The target is a thioesterase domain-containing protein from Penicillium.

Target sequence: MMNSLLQGYRPTFKPHPLGREAESLLLLSPAQQMCYYNGKLFGGYIALLMDRIIADCCKPAVTAYLNTSYLQSVPPTAPILLRAWPDRVEGRKIFLKGSLQIPGKASQDWIEAVKTEALFIGPKDPE

Starting nanobody, numbered sequentially along the chain: QVQLQESGGGLVQPGGSLRLSCAASGRTFGIILISWFRQAPGKEREFVAVARVANGQTFYADSVQGRFTVSRDDAKNTVYLQMNSLKPEDTAVYYCAIKKEEPPGTTKTYWGQGTQVTVSS

Folding the sequences together gives this model.
Amino acid sequence: MMNSLLQGYRPTFKPHPLGREAESLLLLSPAQQMCYYNGKLFGGYIALLMDRIIADCCKPAVTAYLNTSYLQSVPPTAPILLRAWPDRVEGRKIFLKGSLQIPGKASQDWIEAVKTEALFIGPKDPE
Amino acid sequence: QVQLQESGGGLVQPGGSLRLSCAASGRTFGIILISWFRQAPGKEREFVAVARVANGQTFYADSVQGRFTVSRDDAKNTVYLQMNSLKPEDTAVYYCAIKKEEPPGTTKTYWGQGTQVTVSS
Repeated sequence: MMNSLLQGYRPTFKPHPLGREAESLLLLSPAQQMCYYNGKLFGGYIALLMDRIIADCCKPAVTAYLNTSYLQSVPPTAPILLRAWPDRVEGRKIFLKGSLQIPGKASQDWIEAVKTEALFIGPKDPE
Repeated sequence: QVQLQESGGGLVQPGGSLRLSCAASGRTFGIILISWFRQAPGKEREFVAVARVANGQTFYADSVQGRFTVSRDDAKNTVYLQMNSLKPEDTAVYYCAIKKEEPPGTTKTYWGQGTQVTVSS
């Protein structure tokens, strides 16, 4: 069920000049700890999480593309900070950015393990 | 722009308890995460605990789950780490850190100077 894939996902929002920012801190349950390779969270599942946090900035707009960069592997047991915000708006085109951060090792800050640049399309006419 | 001061460290016997404090001052608007990290001699700094400001969620490293608790006093801009059932392997310098949104879409982490916790007979 899609709801179990988002267990613990609890976004909060802040105003942004172009709409709103979204943010969620998430610790995956064992059932969500999908690894195609040992110790590395499945990239397809990561893309699902990125699509969701970005969509929450601009509902009811729909995804046109997600250009996702996997900068470092994500341990399935790490706390995950998801953040998304609008970058620019051109008519119905809403350009957004997303970030997945995890705690770093050795003097490192929380690090950005995944970044996404996305385009979402707003509705033509509200129903 | 934000200053963090940890306190409350010290020497304690195995099985004992300590409460660490992290007082924040300066420009404290926009804090999104408050975290504790620790570094034992000769080891890399490791994540211990995080609290989310927006809704009070907390998460812990497996090694401390069930023994450590994060809490906050927003009136004092202070975060606490209650450490119970301490073990020699908990010996480390403990750092608090905050992640703050400064302009929208950009975040920065500020670190405290650390407080020593020693668990020994």

All structures here are modelled, and every statement about binding is a prediction drawn from those models rather than a measurement.

The Leu33Tyr/Phe59Leu mutant is expected to be a much weaker binder than the starting design, which is the first baseline. In the baseline, Leu33 of CDR1 rests on target Leu81 and Trp110, while Phe59 of CDR2 covers target Leu25, Leu26 and Leu27. The mutant cannot be placed reliably on the target. Both substitutions reshape hydrophobic contacts, and either could be responsible.

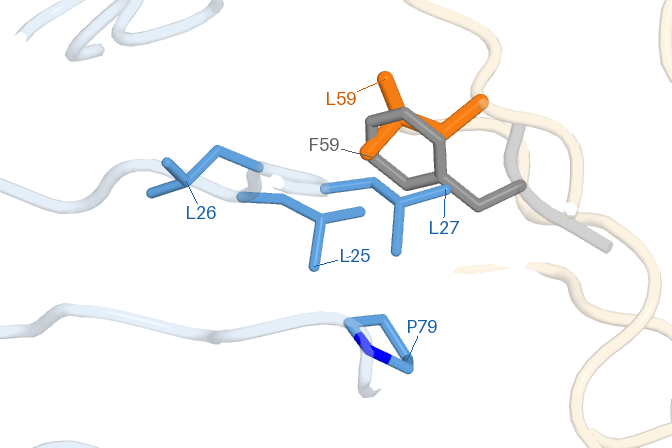
Phe59Leu beside target Leu25, Leu26, Leu27 and Pro79, with the old side chain in gray, the new one in orange and target residues in blue. Only one of the repeated predictions is pictured each time, with dashes for its possible hydrogen bonds; the discussion ignores those that don't recur across predictions.

Gln57Val/Lys99Leu underperforms by a wide margin in silico. Baseline Gln57 hydrogen-bonds to the backbone of target Leu25, and Lys99 in CDR3 engages target Gln101, Asp109 and Trp110 through a hydrogen bond, a salt bridge and packing, respectively. Aliphatic side chains cannot form those polar bonds, but with no dependable model of the complex, the cause remains uncertain.

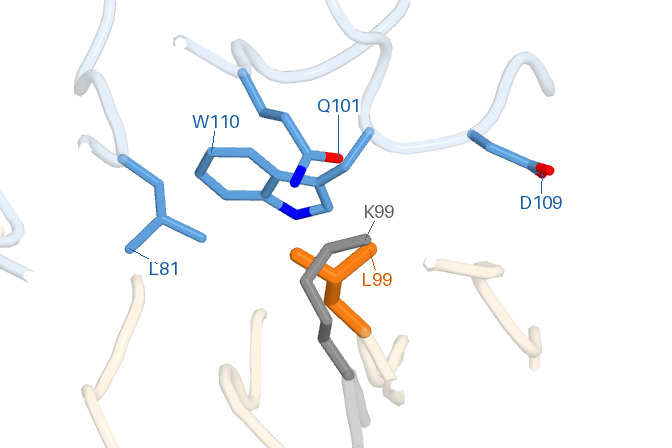
Lys99Leu with target Leu81, Gln101, Asp109 and Trp110.

With Ile32Phe/Leu33Tyr, predicted affinity falls sharply. These CDR1 neighbours originally touch target Glu23 (Ile32) and Leu81 and Trp110 (Leu33), and no convincing bound arrangement emerges once both are aromatic. Leu33Tyr is shared with the first mutant, suggesting that its ring fits poorly, although it is never tested alone.

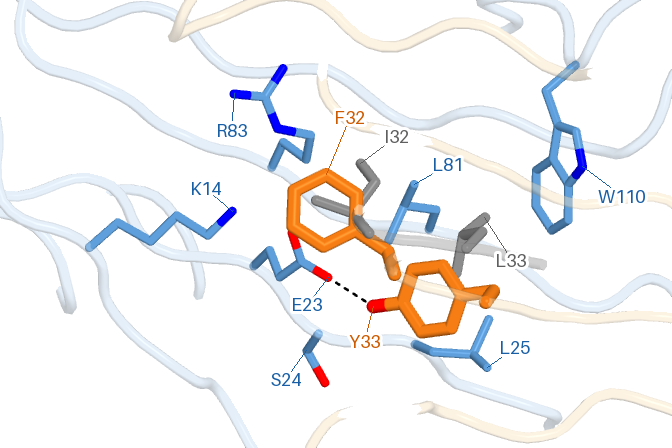
Ile32Phe/Leu33Tyr near target Glu23, Leu25, Leu81, Arg83 and Trp110.

Ser35Val/Ala54Gly is computed to be strongly unfavorable. Valine removes the hydroxyl through which Ser35 hydrogen-bonds to target Trp110, and glycine removes the methyl group that Ala54 sets against target Thr12. The mutant's placement is too uncertain to show which change matters.

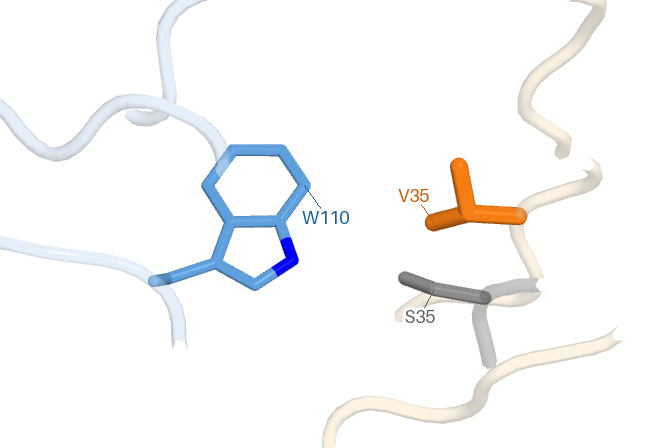
Ser35Val beside target Trp110.

Ser35Tyr/Arg52Gln leaves predicted affinity essentially unchanged. Tyr35 packs against target Trp110 in place of the serine's hydrogen bond. In CDR2, Arg52 reaches target Arg10, Thr12, Ser24 and Leu25 and forms a salt bridge with Glu23. The shorter Gln52 hydrogen-bonds to Glu23 and the Leu25 backbone and still leans on Leu25, while binder Gln57 loses its bond to that backbone. The arginine's broad network thus appears replaceable, but the baseline is retained.

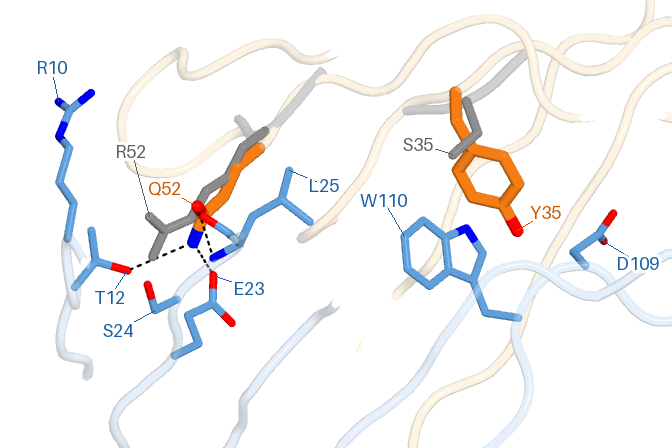
Ser35Tyr/Arg52Gln with target Arg10, Thr12, Glu23, Leu25 and Trp110.

Leu33Arg/Pro104Ile is predicted to weaken binding greatly, and it yields no trustworthy complex. Pro104 in CDR3 only grazes target His16 and Glu21, so the likelier cause is the charged group introduced where Leu33 meets target Leu81 and Trp110. An altered CDR3 shape could also contribute.

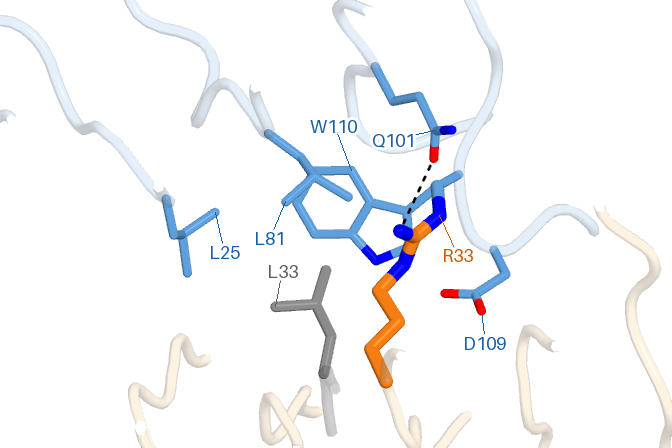
Leu33Arg with target Leu25, Leu81, Gln101, Asp109 and Trp110.

Predicted affinity drops steeply for Leu33Asn/Ser35Asp. An amide replaces the leucine against target Leu81 and Trp110, and a carboxylate replaces the hydroxyl bonded to Trp110. The binding geometry is unresolved, but burying such polar groups on a hydrophobic patch is plausibly costly.

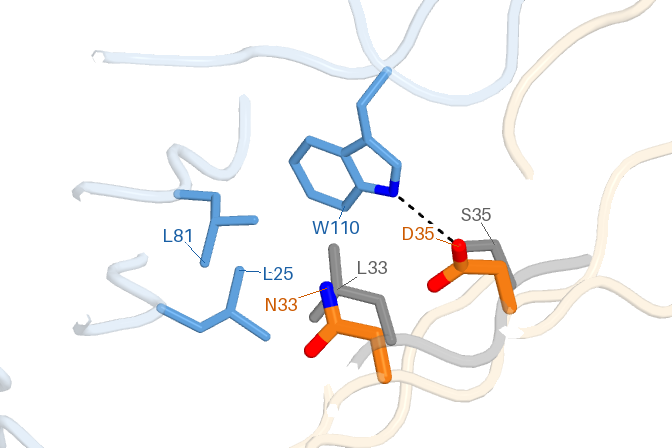
Leu33Asn/Ser35Asp near target Leu25, Leu81 and Trp110.

Arg52His/Gly105Ser is expected to be a much stronger binder and becomes the baseline. His52 gives up the arginine's salt bridge but still hydrogen-bonds to target Glu23 and packs against Thr12, Glu23 and Leu25. Nearby, binder Asn55 picks up hydrogen bonds to target Arg10 and a contact with Thr12. In CDR3, where Gly105 only brushed the surface, Ser105 hydrogen-bonds to target Glu21 and lies against Trp85. These gains apparently outweigh the loss of the binder's Ser35 bond to Trp110, Gln57 bond to Leu25 and Phe47 contact with Pro103, though neither substitution can be credited alone.

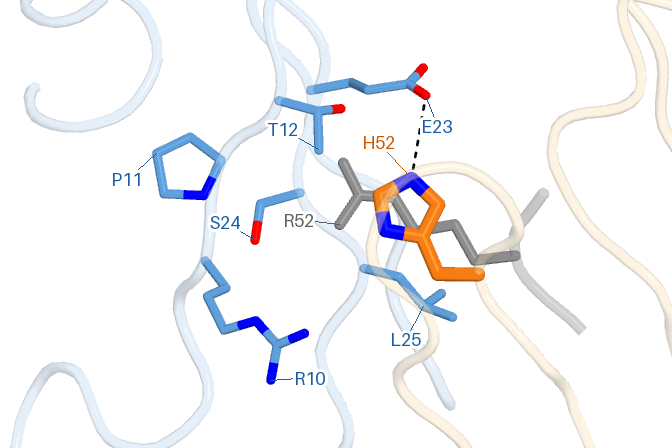
Arg52His with target Arg10, Thr12, Glu23, Ser24 and Leu25.

Gln57Val/Glu101Gln performs about as well as the new baseline in silico and is not carried forward. Gln57, by now bonded to the backbone of target Gly8 and resting on Arg10, gives way to a valine that hardly reaches the target. At binder position 101 in CDR3, a salt bridge with target Lys14 is exchanged for hydrogen bonds to Lys14 and Glu21. The changes may offset each other, or neither original side chain may contribute much.

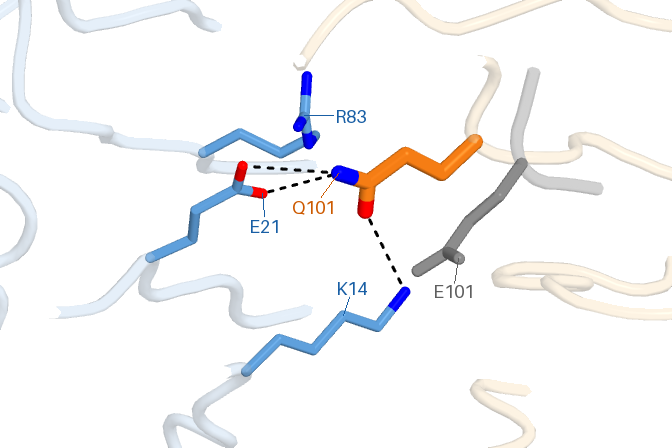
Glu101Gln with target Lys14, Glu21 and Arg83.

Asn55Ser/Phe59Gln is computed to be unfavorable. Ser55 makes only glancing contact with target Arg10 and Thr12, losing the asparagine's hydrogen bonds to Arg10. Gln59 still meets target Leu25 and Leu27 but no longer Leu26, and an amide is probably a poorer partner for these leucines than a phenyl ring. Both substitutions thin the CDR2 interface.

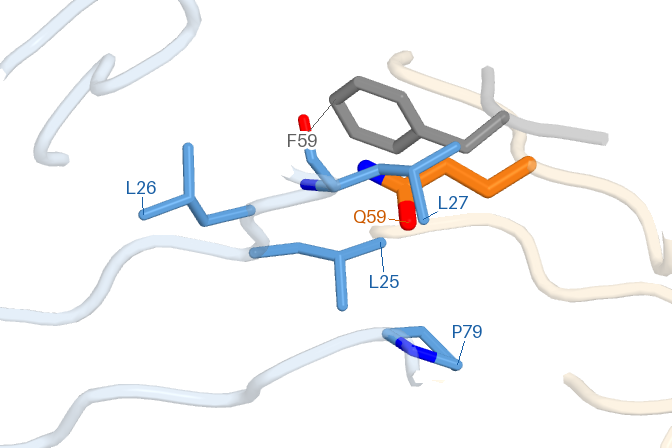
Phe59Gln beside target Leu25, Leu26, Leu27 and Pro79.

Glu101Lys/Pro104Ser is predicted to strengthen binding and is adopted as the baseline. The charge reversal moves the salt bridge from target Lys14 to Glu21, while packing against Lys14 persists. Position 104 has no stable target contact before or after, though removing proline may let the loop adjust. Elsewhere, binder Thr107 gains a hydrogen bond to target Gln101, Arg45 gains one to the backbone of target Ser107, and Ile32 settles on target Glu23. Pairing with Glu21 is a plausible, but not isolated, source of the gain.

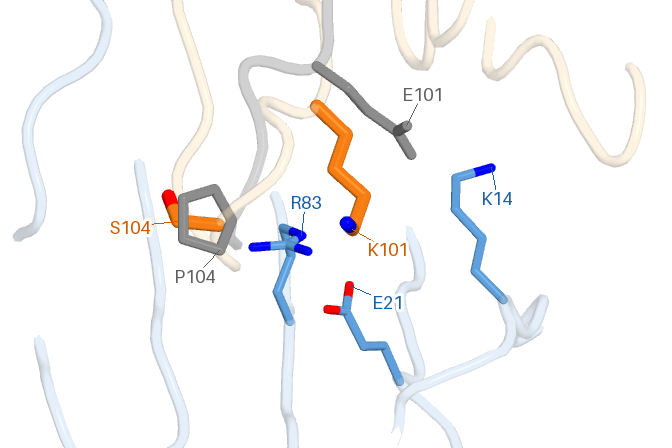
Glu101Lys/Pro104Ser near target Lys14, Glu21 and Arg83.

Predicted affinity rises with Ile34Thr/Lys99Leu/Thr109Asn, which becomes the baseline. Leu99 keeps the contact with target Trp110 while giving up the lysine's contacts with Leu81, Gln101 and Asp109. Binder Asn109 stays against target Asp109, but its hydrogen bond goes to the Trp110 backbone instead. Position 34 makes no lasting target contact in either form. Binder Ile32 now reaches target Leu81 and Arg83, and Ser35 regains its bond to Trp110, although some contacts of binder Glu44, Arg45 and His52 lapse. Closer packing around Leu81 and Trp110 may explain the result. Lys99Leu, earlier part of a much poorer mutant, is evidently acceptable in this setting.

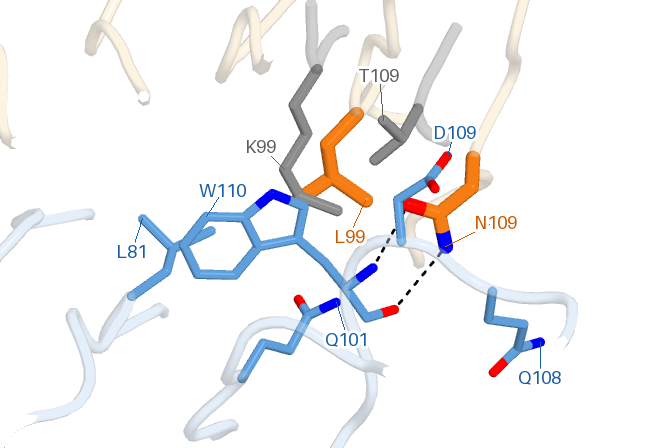
Lys99Leu/Thr109Asn with target Leu81, Gln101, Asp109 and Trp110.

The Ala97Leu/Thr107Val mutant underperforms the baseline in silico. Leu97 contacts target Trp110, whereas the alanine lay against Asp109. Val107 preserves the threonine's packing on target Arg83 but lacks the hydroxyl that bonds to Gln101. That loss, or the extra bulk at position 97, may outweigh contacts gained elsewhere by binder His52, Asn55 and Asn109.

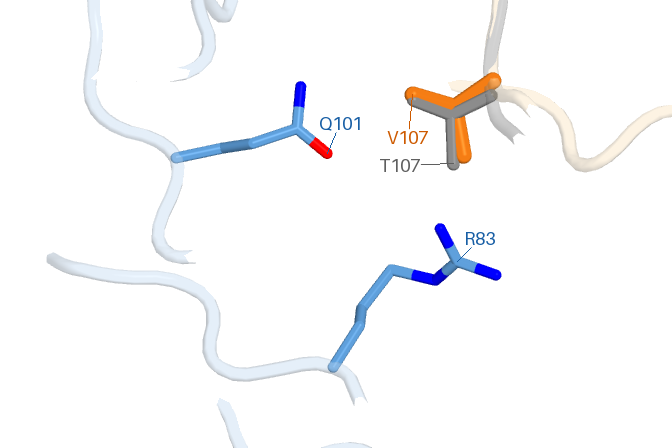
Thr107Val beside target Arg83 and Gln101.

Ser35Glu/Leu99Phe is expected to be a far weaker binder. The local contacts do not explain this: Glu35 keeps the hydrogen bond to target Trp110 and adds packing, and Phe99 extends from Trp110 to Leu81 and Gln101. However, binder Ile32, Phe47 and Val50 lose contact with target Arg83, Pro103 and Trp110, respectively. The two larger side chains may together displace their neighbours, and burying a carboxylate may add a penalty.

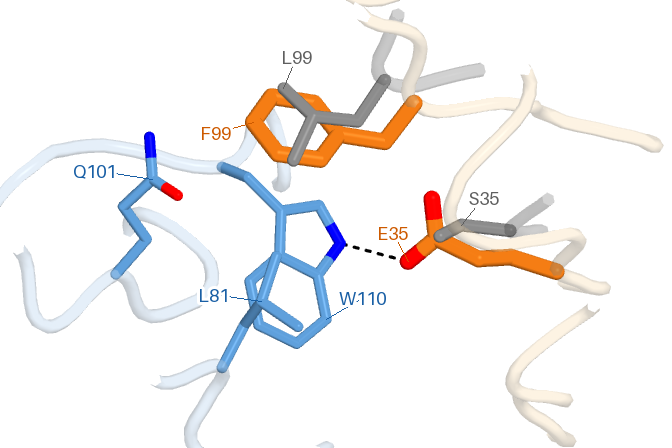
Ser35Glu/Leu99Phe with target Leu81, Gln101 and Trp110.

His52Asp/Ser105Gly/Asn109Thr is computed to be highly unfavorable, with no reliable bound model. Aspartate puts a negative charge where His52 hydrogen-bonds to target Glu23, so repulsion is likely. The other substitutions restore starting residues, removing the serine side chain that meets target Glu21 and Trp85 and the asparagine that bonds to the Trp110 backbone. Their separate effects are unknown.

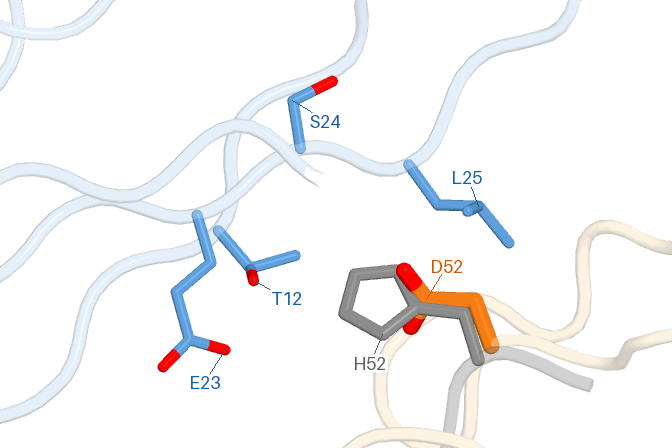
His52Asp with target Thr12, Glu23, Ser24 and Leu25.

The best design overall is therefore the last baseline, Ile34Thr/Arg52His/Lys99Leu/Glu101Lys/Pro104Ser/Gly105Ser/Thr109Asn. It is predicted to bind far more strongly than the starting nanobody, and its interface is modelled with confidence.

Final sequence: QVQLQESGGGLVQPGGSLRLSCAASGRTFGIILTSWFRQAPGKEREFVAVAHVANGQTFYADSVQGRFTVSRDDAKNTVYLQMNSLKPEDTAVYYCAILKKEPSSTTKNYWGQGTQVTVSS

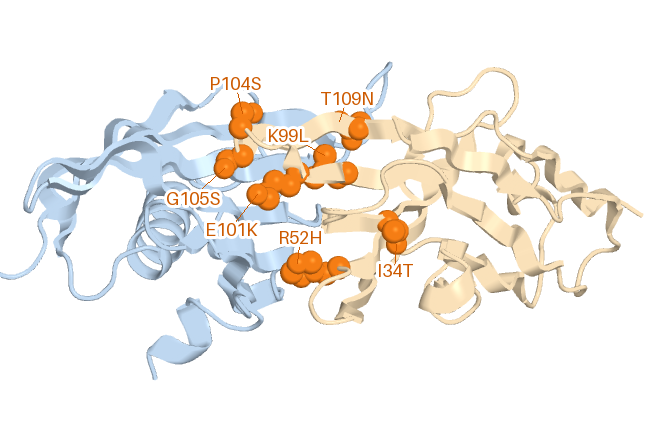
The whole final complex, with the target in pale blue, the binder in pale orange and side chains that differ from the start as orange spheres.

Taken together, the predictions favor hydrophobic cover for target Leu25, Leu26, Leu27, Leu81 and Trp110, supplied by binder Ile32, Leu33, Val50, Phe59 and Leu99, with framework Phe37 and Phe47 against target Pro103. Around this patch they favor hydrogen-bond donors or positive charge facing the target's glutamates: binder His52 for Glu23, and Lys101 and Ser105 for Glu21. Small polar side chains complete the interface, with binder Ser35 and Asn109 bonding to target Trp110, Thr107 bonding to target Gln101, and Asn55 resting on Thr12. Binder position 57 appears more permissive.

The predictions argue against replacing binder Leu33 with aromatic, charged or polar residues, placing acids at positions 35 or 52, exchanging Phe59 for leucine or glutamine, and enlarging Ala97 or Leu99 beside target Trp110. Because every mutant combines substitutions, these preferences are inferences rather than isolated effects.